# Antibody substitutions at the surface of a VOC family protein

The target was a VOC family protein from Parasphingorhabdus.

Target sequence: MITGLHHVQLAMPEAGEEQAREFYSELLDIPERTKPATLQANGGCWFEKEQVRVHLGIERDFRPAKKAHPAFQASDFHNLMEKLKNAGYRIQSAEPVDHHSRFFVNDPFGNRIEFINAESEF

Starting antibody Fv, with heavy and light chains each numbered sequentially: VH: EVQLVQSGAEVKKPGASVKVSCKASGYISPGYDIHWVRQAPGQGLEWIGGINPKLGVTFYRRKFQGRVTMTADTSTSTVYMELSSLRSEDTAVYYCARQDSLTRRMEYWGQGTLVTVSS VL: DVQVTQSPSSLSASVGDRVTITCRSSESAENLRGRNYLSWYLHKPGKAPQLLIYEASKRASGVPDRFSGSGSGTDFTLTISSLQPEDFATYYCQQNRYNRGTFGQGTKVEIK

Co-folded model of the target and the binder:
């Protein structure tokens, strides 16, 4: 029986770790977790905060997917949007879903990331 | 030995668009971005934005979002910057520069392209 | 937007002088791992900018050792230990944390 989503695995090119830290840890406030020693030789970064777990793995010949993406629920939604704008990321607006505002941003590697306002806009 | 060669000078009227090209030669991997920087007469350097030509990822200074579009043609090793709704204050020399993704140094620059916006 | 301010805006100096230019960023250039994304450039009329210093203190290839950079976080310094005739130019710092570079307004170094 599936009881939940454990983590999301995304990919990045070789030597992408510092850019991943900037986006996921510094901007999104998801602290980096040290990978188990047995996995450190593979490179990549894990970012975990409470139930949010995002893993960035190195993929040779990486290309971002054009449609596939994770979606994060966001509190303080408008401040997050402004923080991303101030860091120079392009906000891609989309129609609300079930009365929740949302937007997309491409991470540094072109991965499509959705943010959904955790609060309903009734 | 990395060389960036830009397209020639342009004269435009207010409200028009301009598209400047930047062709690279002598590239070797590692990862890099192409950034665009301009200098208006009597002014300092101003960063406009950049593009990762392999991945197609763009990032623009907030001031230019909505007016600038950057694209890449990997088959010709050329990137383009298009600036729309031109105003007289957009008169400047526009430079492209190759930036190393890890160190963020802009070591290689194009020769510059003068864009003049006048009525 | 990050604001980057250089001081002074201009200065006059003689060959052989020690020159110091400061750069202040409204947001830290230092990431969580201690790396400072702050670069210095030299620019002469009619020429493309030339990289001098990257990561606050590292000299670019071919840059003479009279150029040195220091600082961290929000405050940075470019020092020219003994000014040469070819060093009369405008100098720019650039803060490039998050790969969105902001240049200072420039410092013009003129012959006295």
């Amino acid at each position: 029986m599936i009881t939940g989503l454990h983590h999301v695995q995304l990919a990045m090119p070789e030597a992408g770790e510092e850019q991943a830290r900037e986006f996921y840890s510094e901007l999104l406030d998801i602290p980096e977790r040290t990978k188990p020693a047995t996995l450190q030789a593979n490179g990549g970064c894990w970012f975990e905060k409470e139930q949010v777990r995002v893993h960035l793995g190195i993929e040779r010949d990486f290309r971002p997917a054009k449609k596939a993406h994770p979606a994060f629920q966001a509190s303080d939604f408008h401040n997050l949007m402004e923080k991303l704008k101030n860091a120079g990321y392009r906000i891609q607006s989309a129609e609300p879903v079930d009365h929740h505002s949302r937007f997309f941003v491409n991470d540094p590697f072109g991965n499509r990331i959705e943010f959904i306002n955790a609060e309903s806009e009734f | 030995e990395v060389q960036l060669v830009q397209s020639g000078a342009e004269v435009k009227k207010p409200g028009a668009s301009v598209k400047v090209s930047c062709k690279a030669s002598g590239y070797i991997s590692p990862g890099y971005d192409i950034h665009w920087v301009r200098q208006a007469p009597g002014q300092g350097l101003e960063w406009i934005g950049g593009i990762n030509p392999k991945l197609g990822v763009t990032f623009y200074r907030r001031k230019f979002q909505g007016r600038v579009t950057m694209t890449a043609d990997t088959s010709t090793s050329t990137v383009y910057m298009e600036l729309s709704s031109l105003r007289s204050e957009d008169t400047a020399v526009y430079y492209c520069a190759r930036q190393d993704s890890l160190t963020r140094r802009m070591e290689y620059w194009g020769q510059g392209t003068l864009v003049t916006v006048s009525s | 937007d990050v604001q980057v301010t250089q001081s002074p805006s201009s200065l006059s100096a003689s060959v052989g002088d020690r020159v110091t230019i400061t750069c202040r960023s409204s947001e830290s250039a230092e990431n969580l791992r201690g790396r400072n994304y702050l670069s210095w450039y030299l620019h002469k009329p009619g020429k493309a900018p030339q990289l001098l210093i990257y990561e606050a203190s590292k000299r670019a290839s071919g840059v003479p050792d009279r150029f040195s950079g220091s600082g961290s976080g929000t405050d940075f310094t470019l020092t020219i230990s003994s000014l040469q005739p070819e060093d009369f130019a405008t100098y720019y710092c650039q803060q490039n944390r998050y790969n969105r570079g902001t240049f200072g307004q420039g410092t013009k170094v003129e012959i006295k």

All structures, and all gains, losses and neutral effects described here, were computational estimates rather than measurements.

## CDR-L1 and CDR-H3

The first step, R to Y at light position 33 in CDR-L1, was predicted to be deleterious. The arginine had formed a salt bridge with target E18 while lying against the like-charged target R21. Tyrosine still rested on R21 and made a hydrogen bond to target E32, but this apparently did not repay the lost bridge in this setting. The starting design remained the template, the best design so far and the basis for the next substitution.

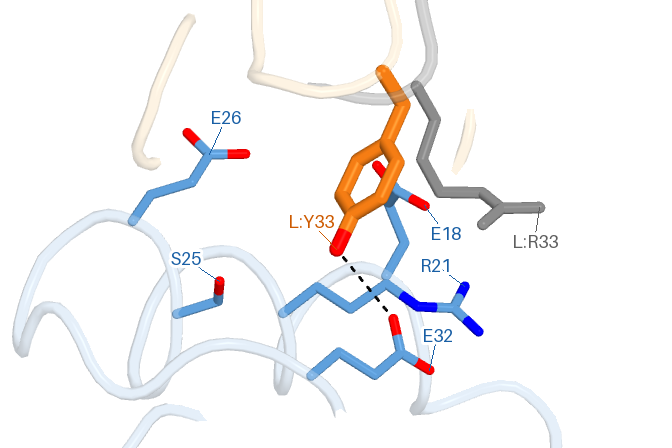
R to Y at light position 33, with the old side chain gray, the new one orange, and target residues including E18, R21 and E32 blue. Here and below, any dashes link polar atoms that lie close in one sampled model; the discussion ignores those that don't recur across predictions.

Changing L to R at heavy position 102, in CDR-H3, was predicted to be neutral. Leucine had leaned on target A15, whereas arginine found no lasting partner, which suggested that this small nonpolar contact contributed little. The template kept its leucine.

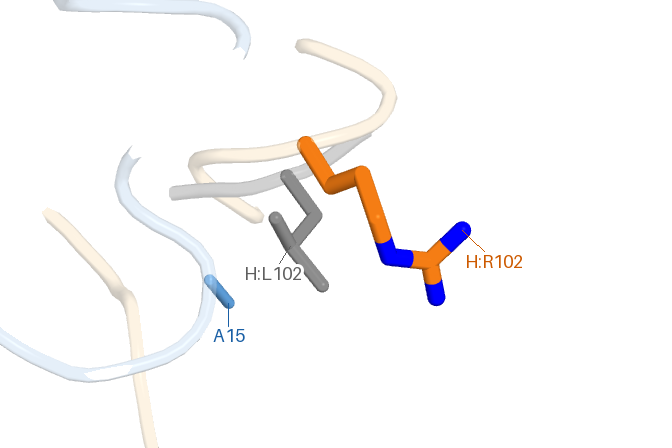
L to R at heavy position 102, beside target A15.

## CDR-H2 and CDR-L3 against the target's loops

The substitution of K to Y at heavy position 54, in CDR-H2, gave a large predicted gain. Lysine had only grazed target R63. Tyrosine lay against that arginine and hydrogen-bonded to the backbone of target F62, while its own backbone bonded to R63. Nearby, heavy P30 and L55 settled onto target P13. An aromatic ring offers arginine a broad surface without charge repulsion, which probably explained part of the gain. This variant became the template.

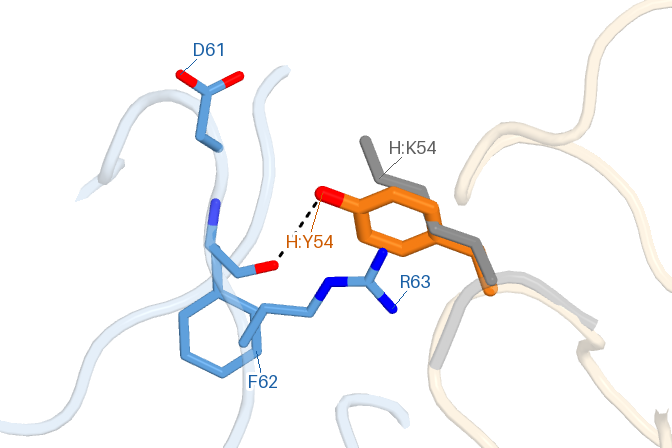
K to Y at heavy position 54, with target D61, F62 and R63.

With N to L at light position 99, in CDR-L3, the antibody was predicted to bind much more tightly. Asparagine had scarcely reached target E22. Leucine instead packed against target G88 and Y89 and formed a main-chain hydrogen bond with the backbone of target A87. Heavy F59 gave up its contacts with G88 and Y89, and heavy V57 left target F109. A nonpolar side chain beside the Y89 ring seemed to outweigh these losses, and the substitution was carried forward.

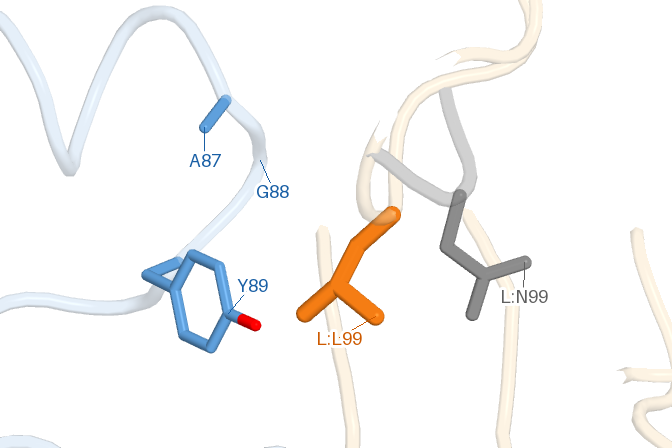
N to L at light position 99, with target A87, G88 and Y89.

## The acidic helix and the aromatic patch

The next step, R to Y at heavy position 104 in CDR-H3, ranked about level with the template. The salt bridge to target E22 disappeared, and tyrosine only brushed target E18, Q19 and E22. Light N31 picked up contacts with target E22 and E26, while the heavy chain lost links to target E82 and R90. Either the bridge was dispensable or the rearrangement compensated for it. Arginine was retained.

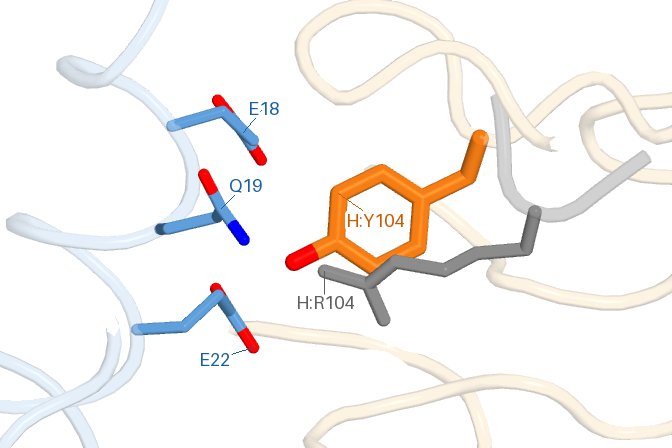
R to Y at heavy position 104, facing target E18, Q19 and E22.

Changing L to Y at heavy position 55, in CDR-H2, produced a predicted loss. Leucine had sat against the rings of target F62 and F109. Tyrosine kept both contacts and reached target P64, but heavy P30 came away from target P13, and heavy Y54 lost its hydrogen bond to the F62 backbone. This hydrophobic patch may have accommodated a ring with a polar tip poorly. The template was unchanged.

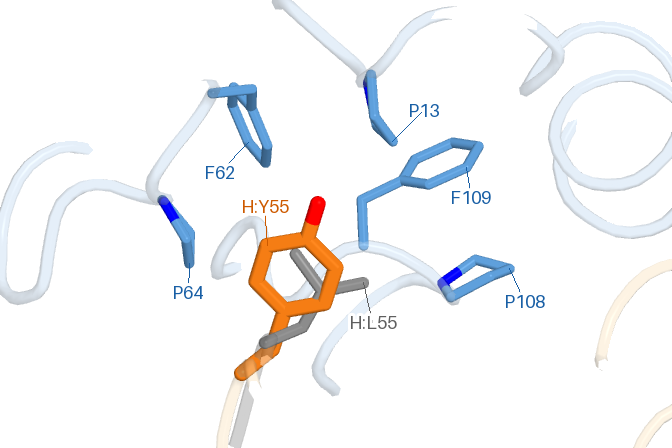
L to Y at heavy position 55, among target P13, F62, P64 and F109.

The substitution of Y to R at light position 98, in CDR-L3, was predicted to be strongly deleterious. Tyrosine had packed against target E22, L27 and A87, with its backbone hydrogen-bonded to E22. The arginine variant could not be placed reliably on the target, so its contacts could not be interpreted. The ring plausibly served as an anchor between two target helices, a role ill suited to a flexible, charged side chain. Tyrosine stayed.

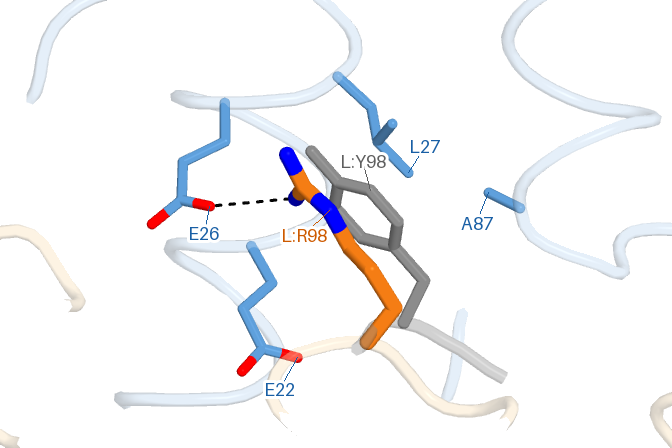
Y to R at light position 98, with target E22, E26, L27 and A87.

A variant with R to S at heavy position 104 ranked far worse than the template and was dropped. Serine made no stable contact in place of the salt bridge to target E22, and the backbone of light Y98 also lost its bond to that glutamate. New hydrogen bonds from light Y37 to target E22 and light Y98 to target E26 did not compensate. Because tyrosine had been tolerated here without a bridge, serine's small size was a likelier cause than its lack of charge alone.

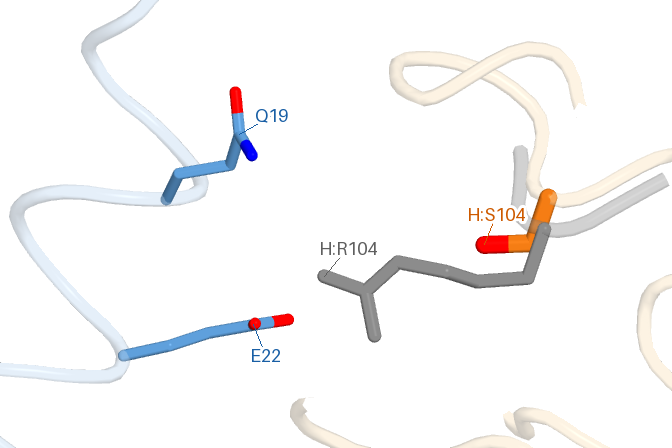
R to S at heavy position 104, near target Q19 and E22.

With N to K at light position 31, in CDR-L1, the design was predicted to bind much more weakly. Asparagine had hydrogen-bonded to target E18. Lysine formed a salt bridge with target E26 instead, and the backbone of light L32 lost its hydrogen bond to that residue. The longer side chain may have disturbed the loop's fit around a glutamate that already had partners, so a new charge pair was no guarantee of a gain. The template kept asparagine.

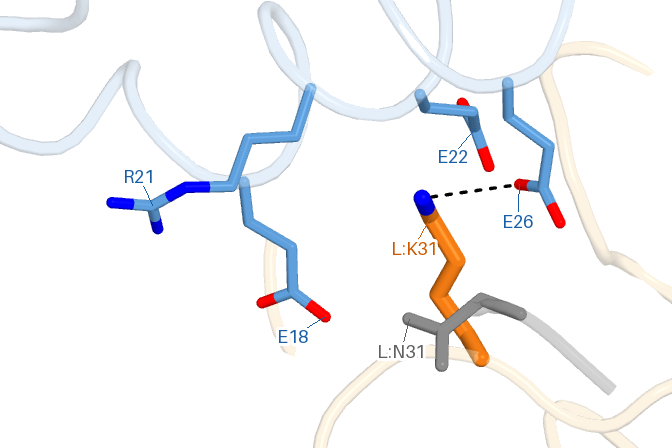
N to K at light position 31, with target E18, R21, E22 and E26.

## Heavy-chain contacts around the site

The substitution of T to E at heavy position 58, in CDR-H2, was predicted to be beneficial. Threonine's hydrogen bond to target R90 became a salt bridge. The neighbouring framework also engaged: heavy Y60 made a backbone-to-backbone hydrogen bond with target G88, heavy R62 packed against target N86, and heavy Q65 met R90. Light N31 lost its bond to target E18. Matching the charge of an existing partner probably helped seat this edge of the antibody, and the variant became the template.

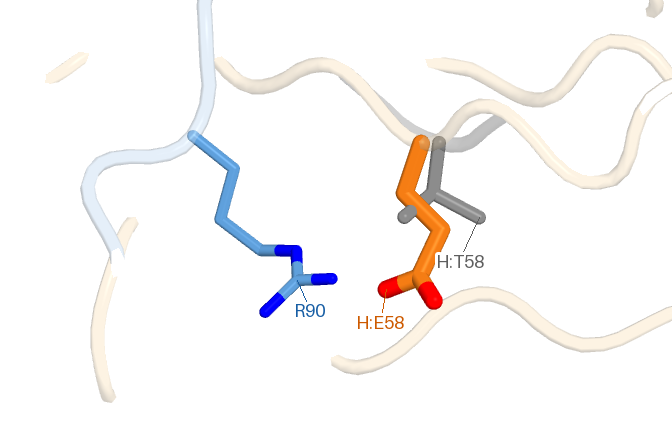
T to E at heavy position 58, beside target R90.

Changing S to Q at heavy position 101, in CDR-H3, left predicted binding about the same. Serine had hardly touched target Q19, whereas the longer glutamine lay against it and made a hydrogen bond. Such a bond may do little more than replace bonds to water. The substitution was not carried forward.

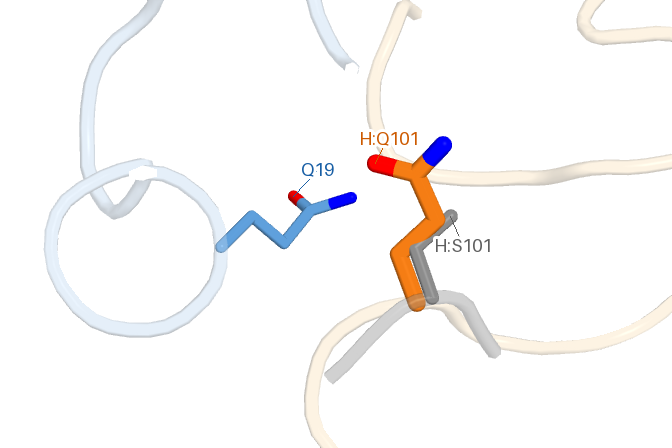
S to Q at heavy position 101, beside target Q19.

The step from R to K at heavy position 104 was predicted to be neutral. Lysine preserved the salt bridge with target E22. Light N31 regained its hydrogen bond to target E18, while the backbone of light Y98 lost its bond to E22. Taken with tyrosine and serine, this suggested that the position needed a long or bulky side chain, though not arginine specifically. The template stayed as it was.

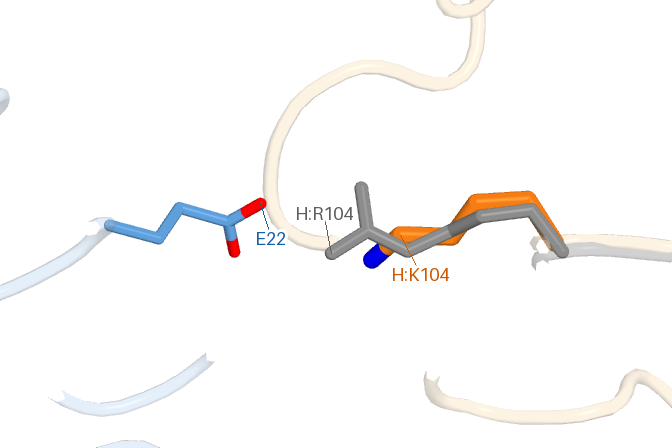
R to K at heavy position 104, opposite target E22.

A variant with L to F at heavy position 55 ranked alongside the template. Phenylalanine kept leucine's contacts with target P13, F62 and F109 and added target P64. Heavy Y54 again lost its hydrogen bond to the target F62 backbone, so that loss alone was unlikely to explain the earlier tyrosine result. The comparison pointed to tyrosine's hydroxyl, although the two rings were tested on slightly different templates. Leucine was retained.

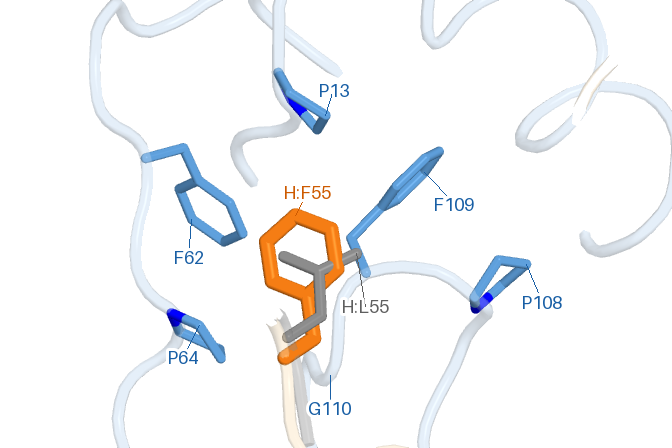
L to F at heavy position 55, among target P13, F62, P64 and F109.

## The light-chain loops

On the current template, R to Y at light position 33 was predicted to be neutral. As before, the salt bridge with target E18 gave way to a ring resting on target R21 and a hydrogen bond to target E32. These contacts did not explain why the same exchange had ranked worse in the starting design, and its effect may have depended on the rest of the interface. Arginine stayed.

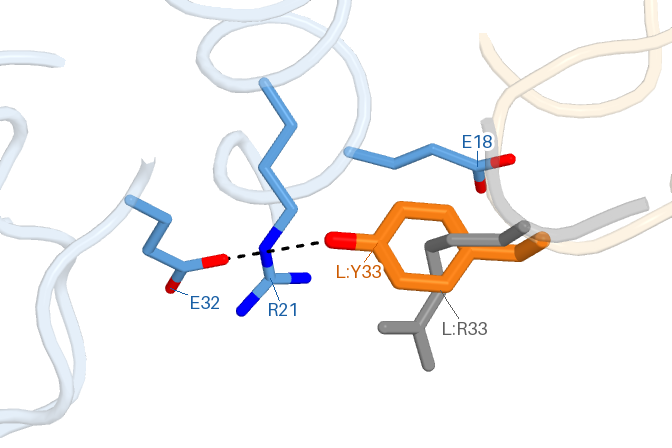
R to Y at light position 33, with target E18, R21 and E32.

Changing L to P at light position 99 brought no clear predicted gain or loss. Proline, which has no backbone amide hydrogen, lost the main-chain bond to target A87 and the contact with target G88, but still packed against target Y89. Heavy F59 returned to G88 and Y89, perhaps offsetting these and a few losses elsewhere. Nonpolar contact with Y89, shared by leucine and proline, thus seemed more important than the hydrogen bond. The template kept leucine.

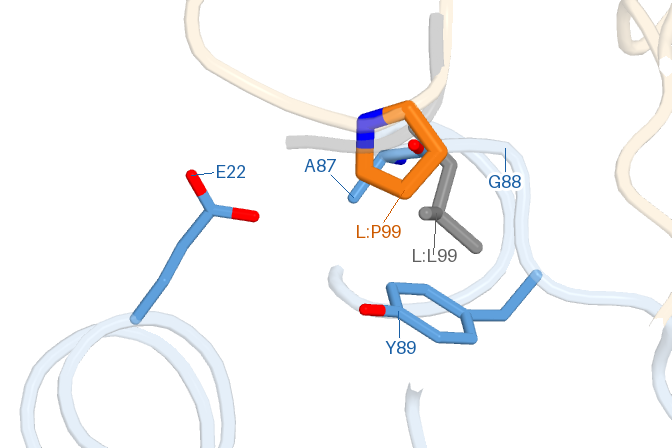
L to P at light position 99, with target A87, G88 and Y89.

## The whole interface

The best design overall ranked far better than the start. It carried K to Y at heavy position 54, T to E at heavy position 58, and N to L at light position 99.

Final sequence: VH: EVQLVQSGAEVKKPGASVKVSCKASGYISPGYDIHWVRQAPGQGLEWIGGINPYLGVEFYRRKFQGRVTMTADTSTSTVYMELSSLRSEDTAVYYCARQDSLTRRMEYWGQGTLVTVSS VL: DVQVTQSPSSLSASVGDRVTITCRSSESAENLRGRNYLSWYLHKPGKAPQLLIYEASKRASGVPDRFSGSGSGTDFTLTISSLQPEDFATYYCQQNRYLRGTFGQGTKVEIK

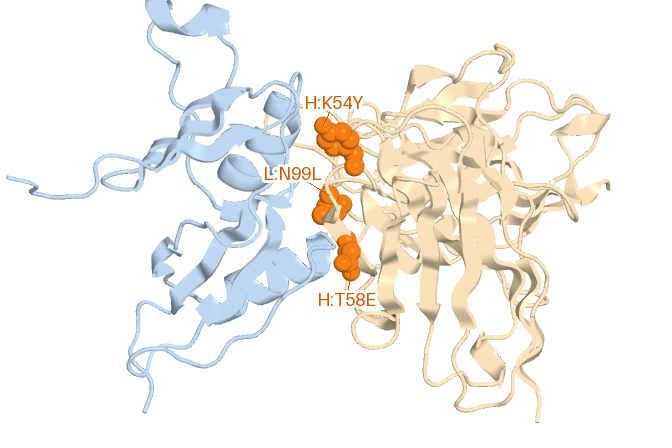
The final complex, with the target pale blue, the antibody pale orange, and side chains that differed from the start as orange spheres.

Against the target's loops, the predictions favored tyrosine at heavy 54 beside target F62 and R63, glutamate at heavy 58 opposite target R90, and a nonpolar residue, leucine or proline, at light 99 on target Y89. At heavy 55 they favored leucine or phenylalanine over tyrosine for the hydrophobic patch around target F62 and F109.

Along the acidic helix, they favored keeping tyrosine at light 98, where it spanned target E22, L27 and A87, and a sizeable side chain at heavy 104, whether arginine, lysine or tyrosine. Arginine at light 33 was the safer choice opposite target E18. The modelled salt bridges from light R97 to target E26 and heavy R62 to target E82 were never tested by substitution, and the changes tried at heavy 101 and 102 made little difference.

The predictions weighed most heavily against arginine at light 98, serine at heavy 104 and lysine at light 31. Although this helix was acidic, they favored preserving its existing packing and hydrogen bonds over adding positive charge to the antibody.